# Side-chain replacements in a minibinder against a Tdi1 domain protein

The target is the T6SS immunity protein Tdi1 domain-containing protein from Micrococcaceae.

Target sequence: MTGITDFVPTGHMPQASIDKYAPLVPAELAVLWTSFGIGTFHKGYLRVVDPNDWSKLVDETYRGFNPLIPIMTTAMGDIIGWDGEMLLLLDYRHGLIRHVLTAKHFLRLIGEERYMEEDLFWSPYPEARERYGVPGPEQCFGYIPILGAGGPEKVENLQILDMHTHIEVIAALMGPLDRFVFHS

Starting binder sequence: SLEEKIERLKAEFRASKSPGEKTLIALQILLAKAQLAGDTKKIGDVKHEYNLYKPAFEAMEAAQ

The predicted pose of the binder on its target:
């Protein structure tokens, strides 16, 4: 069974997108599109997305080894995607590409608090959510000023921002992501 | 033209040594690109973020 217990639909997942992308990812991840669709879970932290809406941004801001198929975003402005071999988290806040533990067990593990904290970087979202509310599915919390420009990493410095725009600002200042962290 | 403005802003970005100034210039470049594309939603989102960054960098500089 999945650890998704609070899914909220927020949009329509086109069948054309499912037909295009489901064969390109592990079946367990394709369940996000085929069984749930566009929506949020884990108290709005995780958002299932249509890759067509995000792949241009990823192509412009990610310099990994393989093309990345975006599958989810986080309310903290991360993009989670499949690169053909691994599930990766694009940590734009810190300028890092992080490995997310095995796609095979992803649907079960996201129900576990330790996995959310240690592999999906859930902190500081609970405090930010309580203080500012839940960002919309195309929005995120972003630090103002961004951490790469010397901004303090404190919840009171977060704002709800358009996610595409905020990632573009980070990438414009800091460059595209090219630094992997494999043992977070 | 917007295209000429973008190239001028890129040169100003490269010449700047201030992360705060570079961030504001980057936002101006993004704004000009959105204007060139006629993307009214992006124009609004970039302007919103610019208006947040300017006082935030002034406050950060004052705290140093």

None of these binders has been made or assayed, so all structures and binding effects are predictions.

## 1. S18D, T23V and E49L

The binder carrying S18D, T23V and E49L is predicted to bind about as well as the starting design, which remains the baseline. Loop residue 18 makes no lasting contact either way, while V23 in helix 2 settles against target L173. In helix 3, L49 keeps target L161 and trades a hydrogen bond to H166 for packing against T165. Gains and losses may cancel.

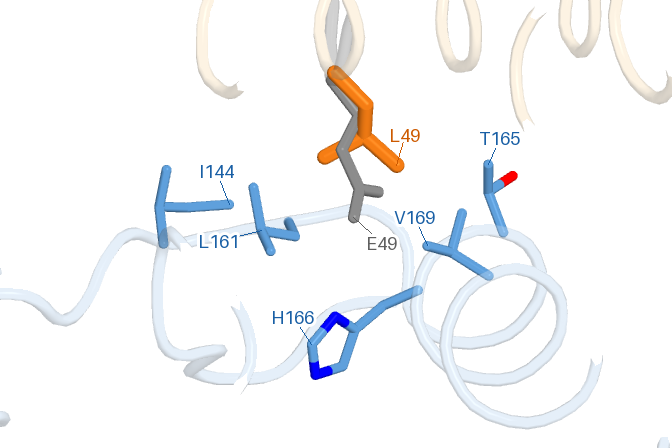
E49L near target L161, T165 and H166, with the old side chain gray, the new one orange and target residues blue. In every panel, a dashed line is a polar contact in that particular model; only those that persist from model to model count as bonds in the text.

## 2. K42E

With K42E, the design is predicted to bind far worse. The helix 3 lysine forms a salt bridge with target E168, and glutamate puts two negative charges together instead. Turning attraction into repulsion probably explains the loss.

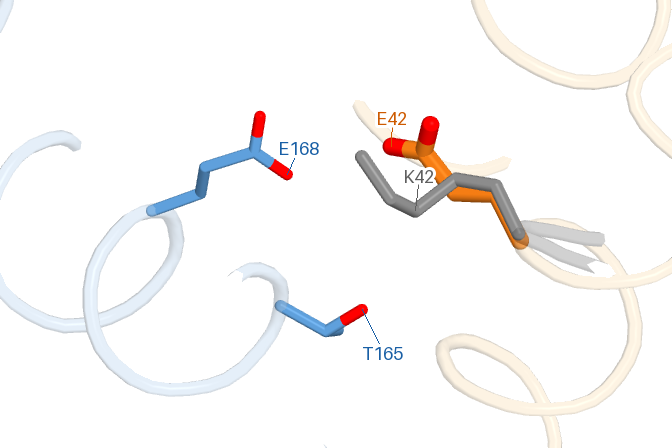
K42E beside target T165 and E168.

## 3. F57I

F57I leaves predicted binding essentially unchanged and is not kept. The helix 3 phenylalanine rests on target P145 and A149, whereas the smaller isoleucine reaches only P145. The ring's extra reach appears dispensable.

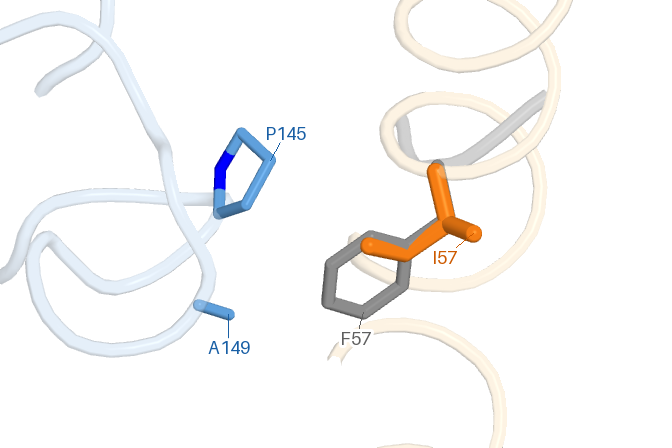
F57I beside target P145 and A149.

## 4. K22Y

The K22Y variant is predicted to bind much worse. In helix 2, tyrosine packs against target L173, which lysine only grazes. However, binder F13 loses that leucine, and binder Y53 loses target I146 and V169. The bulky ring may disturb how the binder sits.

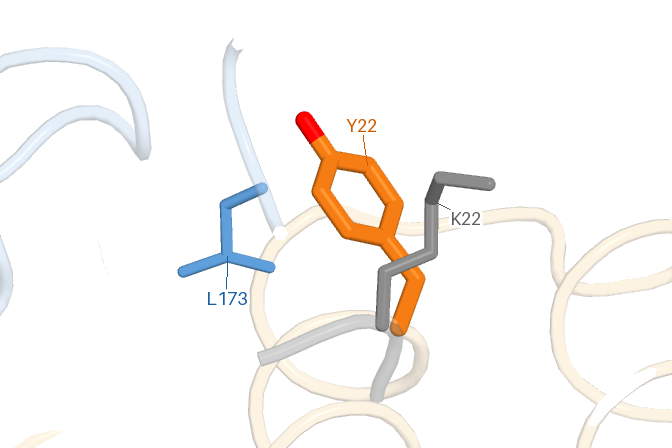
K22Y beside target L173.

## 5. L30E

L30E yields a design that is predicted to bind far worse. This helix 2 leucine lies against target E168 and V169. Glutamate gives up that packing and brings its negative charge near E168, and both effects are likely costly.

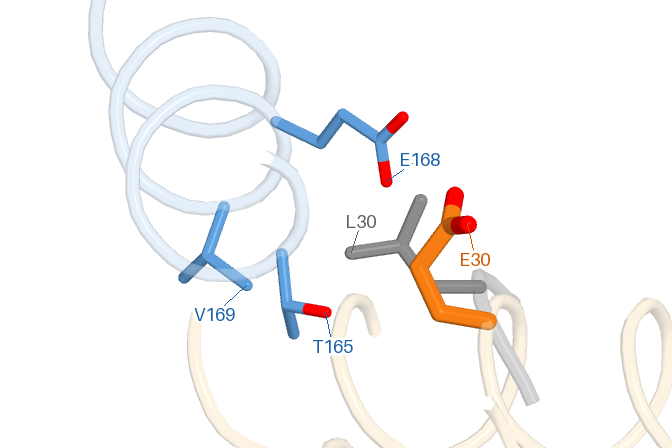
L30E near target T165, E168 and V169.

## 6. P19K

Predicted binding holds roughly steady with P19K, so the baseline stays. Both residues touch target A149 from helix 2, and lysine adds a hydrogen bond to the backbone of target G148. That bond may merely replace one to water.

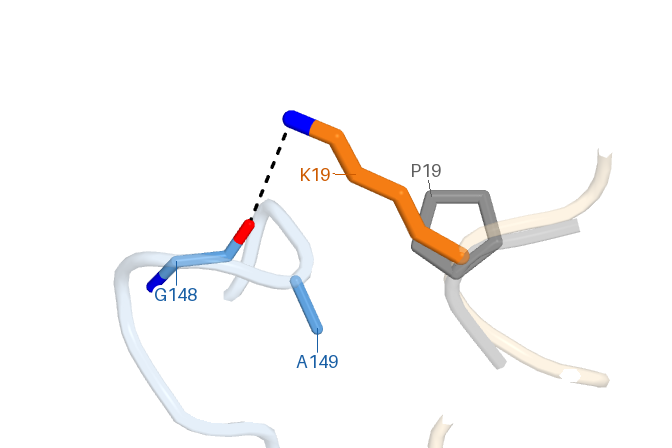
P19K beside target G148 and A149.

## 7. V46E and Y53L

Combining V46E and Y53L in helix 3 gives a variant predicted to bind far worse. In the baseline, V46 brushes target T165, and Y53 spans target I144, P145, I146 and V169. The variant cannot be placed reliably, so its contacts are unknown, and neither replacement can be singled out.

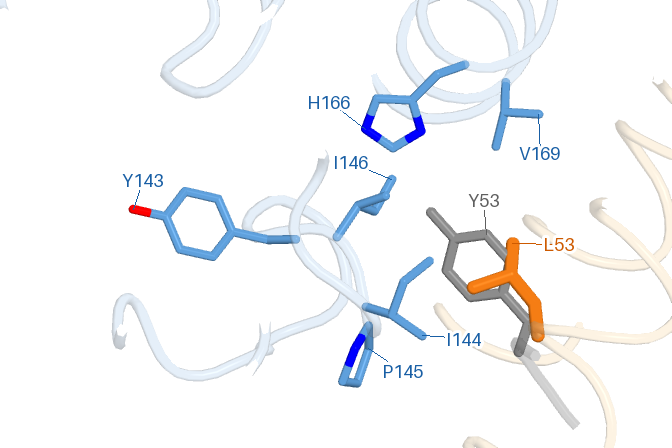
Y53L with target I144, P145, I146 and V169.

## 8. E49M and Y53K

The variant with E49M and Y53K is predicted to bind much worse, and no dependable binding arrangement emerges. Methionine is a poor substitute for glutamate as a hydrogen-bond partner for target H166, while lysine would bring charge to the nonpolar patch under binder Y53. Either could contribute.

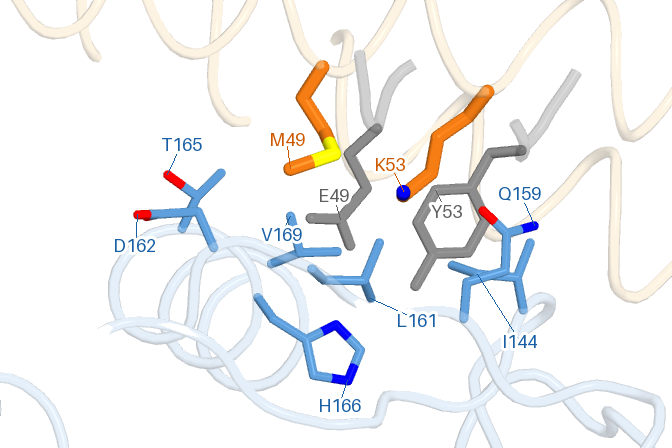
Y53K and E49M with target I144, L161, H166 and V169.

## 9. P19G, K41N and Y53L

With P19G, K41N and Y53L, the design is predicted to bind worse. G19 scarcely reaches target A149, N41 in helix 3 loses the salt bridge to target D162, and L53 retains only target I144 and P145. Each replacement thins the interface. Because Y53L permits a defined complex here, V46E may account for part of variant 7's larger loss.

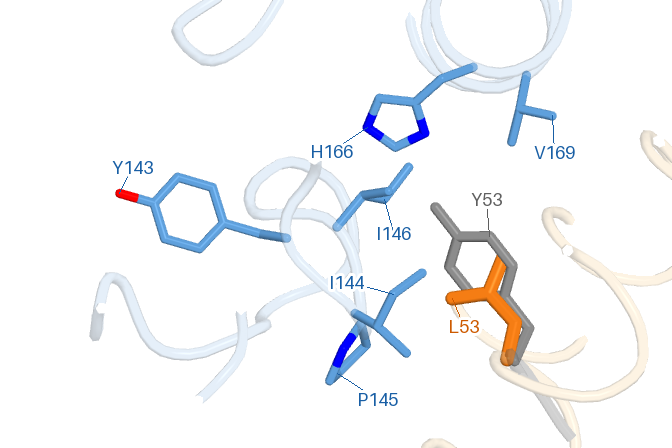
Y53L near target I144, P145, I146 and V169.

## 10. L52F

The L52F variant is predicted to bind better and becomes the baseline. Like leucine, the helix 3 phenylalanine lies against target I144 and Q159. Nearby, binder H48 gains packing with target L161 and a hydrogen bond to the I160 backbone, although binder Y53 loses target I146 and V169. The larger ring plausibly seats the helix better along this target strand.

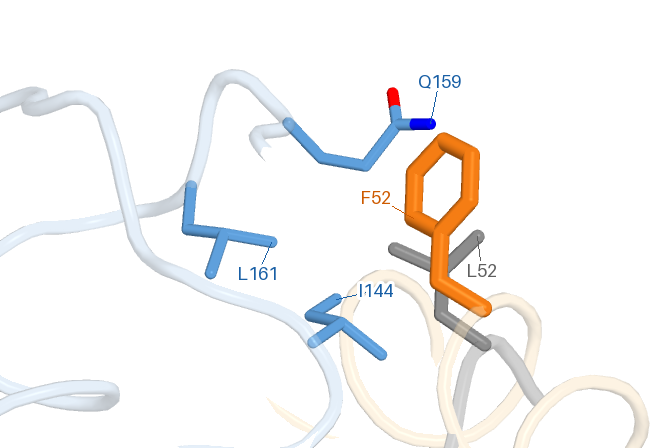
L52F beside target I144, Q159 and L161.

## 11. E49N and F57H

After E49N and F57H, the design is predicted to bind better, and both carry forward. N49 gives up target H166, hydrogen-bonds to the D162 backbone and packs against L161, D162 and T165. H57 touches target P145, whereas F57 has no stable contact in the L52F baseline. Binder K41 also switches its salt bridge from target D162 to E138. The two replacements' contributions cannot be separated.

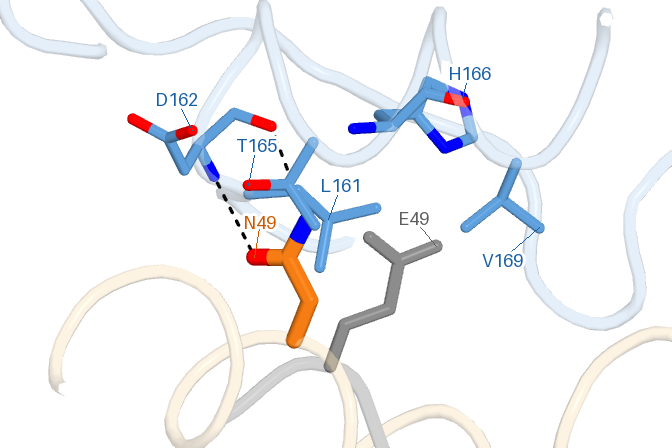
E49N near target L161, D162, T165 and H166.

## 12. L27K, L30F and N49E

Together, L27K, L30F and N49E give a variant predicted to bind far worse, with no trustworthy placement on the target. In the baseline, helix 2 leucines L27 and L30 cover target V169 and E168, respectively, and N49 bonds to the target's D162 backbone. Charge at 27 or bulk at 30 seems the likelier problem, since earlier baselines accommodate E49.

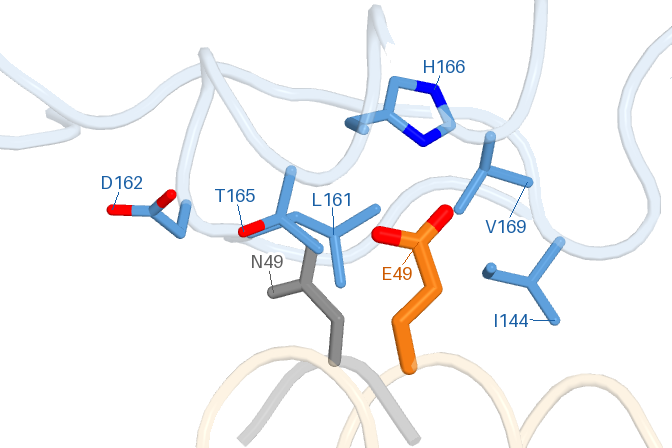
N49E with target L161, D162, T165 and H166.

## 13. K41H, K42H and H57F

A design bearing K41H, K42H and H57F is predicted to bind much worse. Its position on the target is uncertain. Histidine is shorter than lysine and mostly neutral, so it probably cannot sustain the salt bridges to target E138 and E168. Restoring phenylalanine where H57 meets target P145 may also matter.

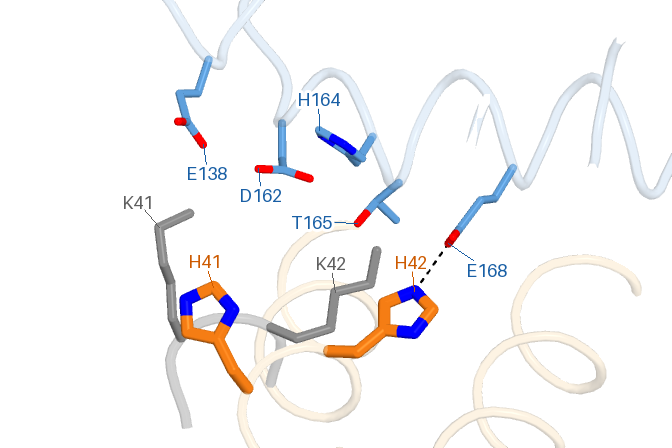
K42H and K41H with target E138, D162, T165 and E168.

## 14. T23V, N49E and Y53Q

The variant combining T23V, N49E and Y53Q is predicted to bind better and takes over as the baseline. V23 packs against target I146 and L173, which threonine only skims. E49 exchanges the backbone bond at target D162 for a hydrogen bond to H166, previously a partner of binder Y53.

Q53 lets go of target L161, H166 and V169, but keeps I144 and I146 and hydrogen-bonds to the Y143 backbone. Glutamine may suit this spot because its methylene groups pack while its amide satisfies the backbone, though no variant isolates its effect.

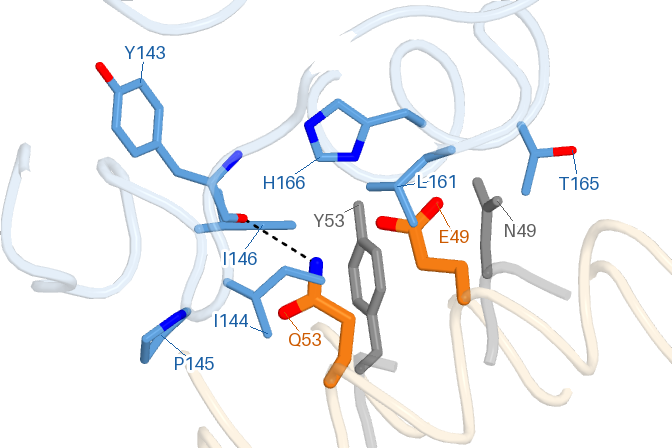
Y53Q and N49E near target Y143, I144, I146, L161 and H166.

## 15. L27F, K41I and E49K

With L27F, K41I and E49K, the binder is predicted to bind far worse, and no reliable complex results. Isoleucine cannot keep the salt bridge to target D162, lysine reverses the charge facing target H166, and phenylalanine may crowd target V169. Which matters most is unresolved.

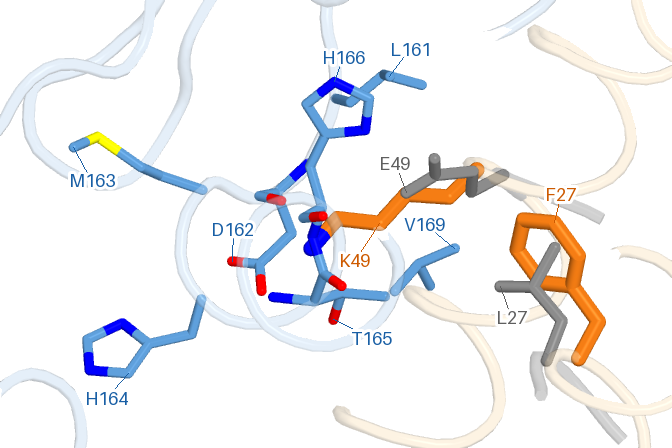
E49K and L27F, laid onto the earlier design's pose, near target L161, D162, H166 and V169.

## 16. D45N, E49L and H57F

D45N, E49L and H57F produce a variant predicted to bind much worse. In helix 3, N45 replaces a like-charge pairing with target D162 by a hydrogen bond. However, L49 and F57 offer only packing, losing hydrogen bonds to target H166 and the I146 backbone. Binder K41 also loses its salt bridge, and binder H48 its backbone bond. These combined polar losses may explain the result, since variant 1 tolerates E49L.

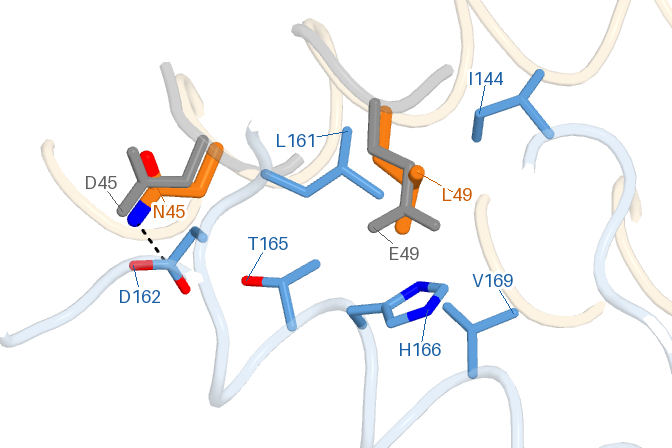
E49L and D45N near target L161, D162, T165 and H166.

## 17. F13Y and V46I

The design with F13Y and V46I is predicted to bind worse, so neither is kept. Both original residues make only glancing contact. Y13 in helix 1 now hydrogen-bonds to the backbone of target A172, and I46 packs against target T165, while binder K42 loses its packing there. These contacts do not readily explain the decline.

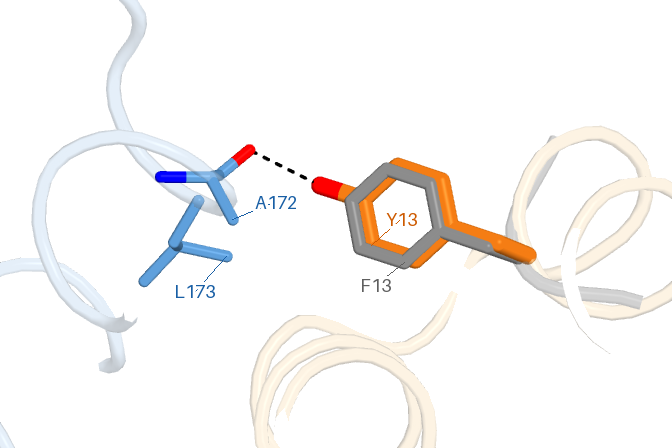
F13Y beside target A172 and L173.

## The final design and what the target favors

Variant 14 is the best overall. It carries T23V, L52F, Y53Q and F57H, with glutamate restored at 49. Its interface is modelled with confidence, and it is predicted to bind far better than the starting design.

Final binder sequence: SLEEKIERLKAEFRASKSPGEKVLIALQILLAKAQLAGDTKKIGDVKHEYNFQKPAHEAMEAAQ

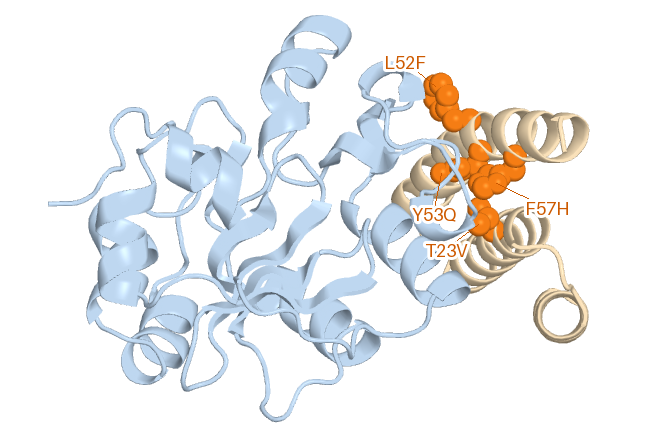
The final complex, with the target pale blue, the binder pale orange and side chains that differ from the start as orange spheres.

The predictions favor lysines at binder positions 41 and 42, facing target D162 and E168, with the clearest evidence at 42. On helix 2, they favor modest hydrophobic side chains: V23 against target I146 and L173, L27 against V169, and L30 against E168.

Along helix 3, they favor an aromatic residue at 52 against target I144 and Q159, the only gain isolated by a single replacement. Around it, the best design uses polar side chains that both pack and hydrogen-bond: E49 to target H166, Q53 to the Y143 backbone and H57 to the I146 backbone. Asparagine is also accommodated at 49.

The predictions argue against negative charge at binder positions 30 and 42 and against tyrosine at 22. More tentatively, because the evidence comes from combined replacements, they disfavor charge or extra bulk at 27, leucine or lysine at 53, and trading helix 3's polar contacts for hydrophobic packing alone.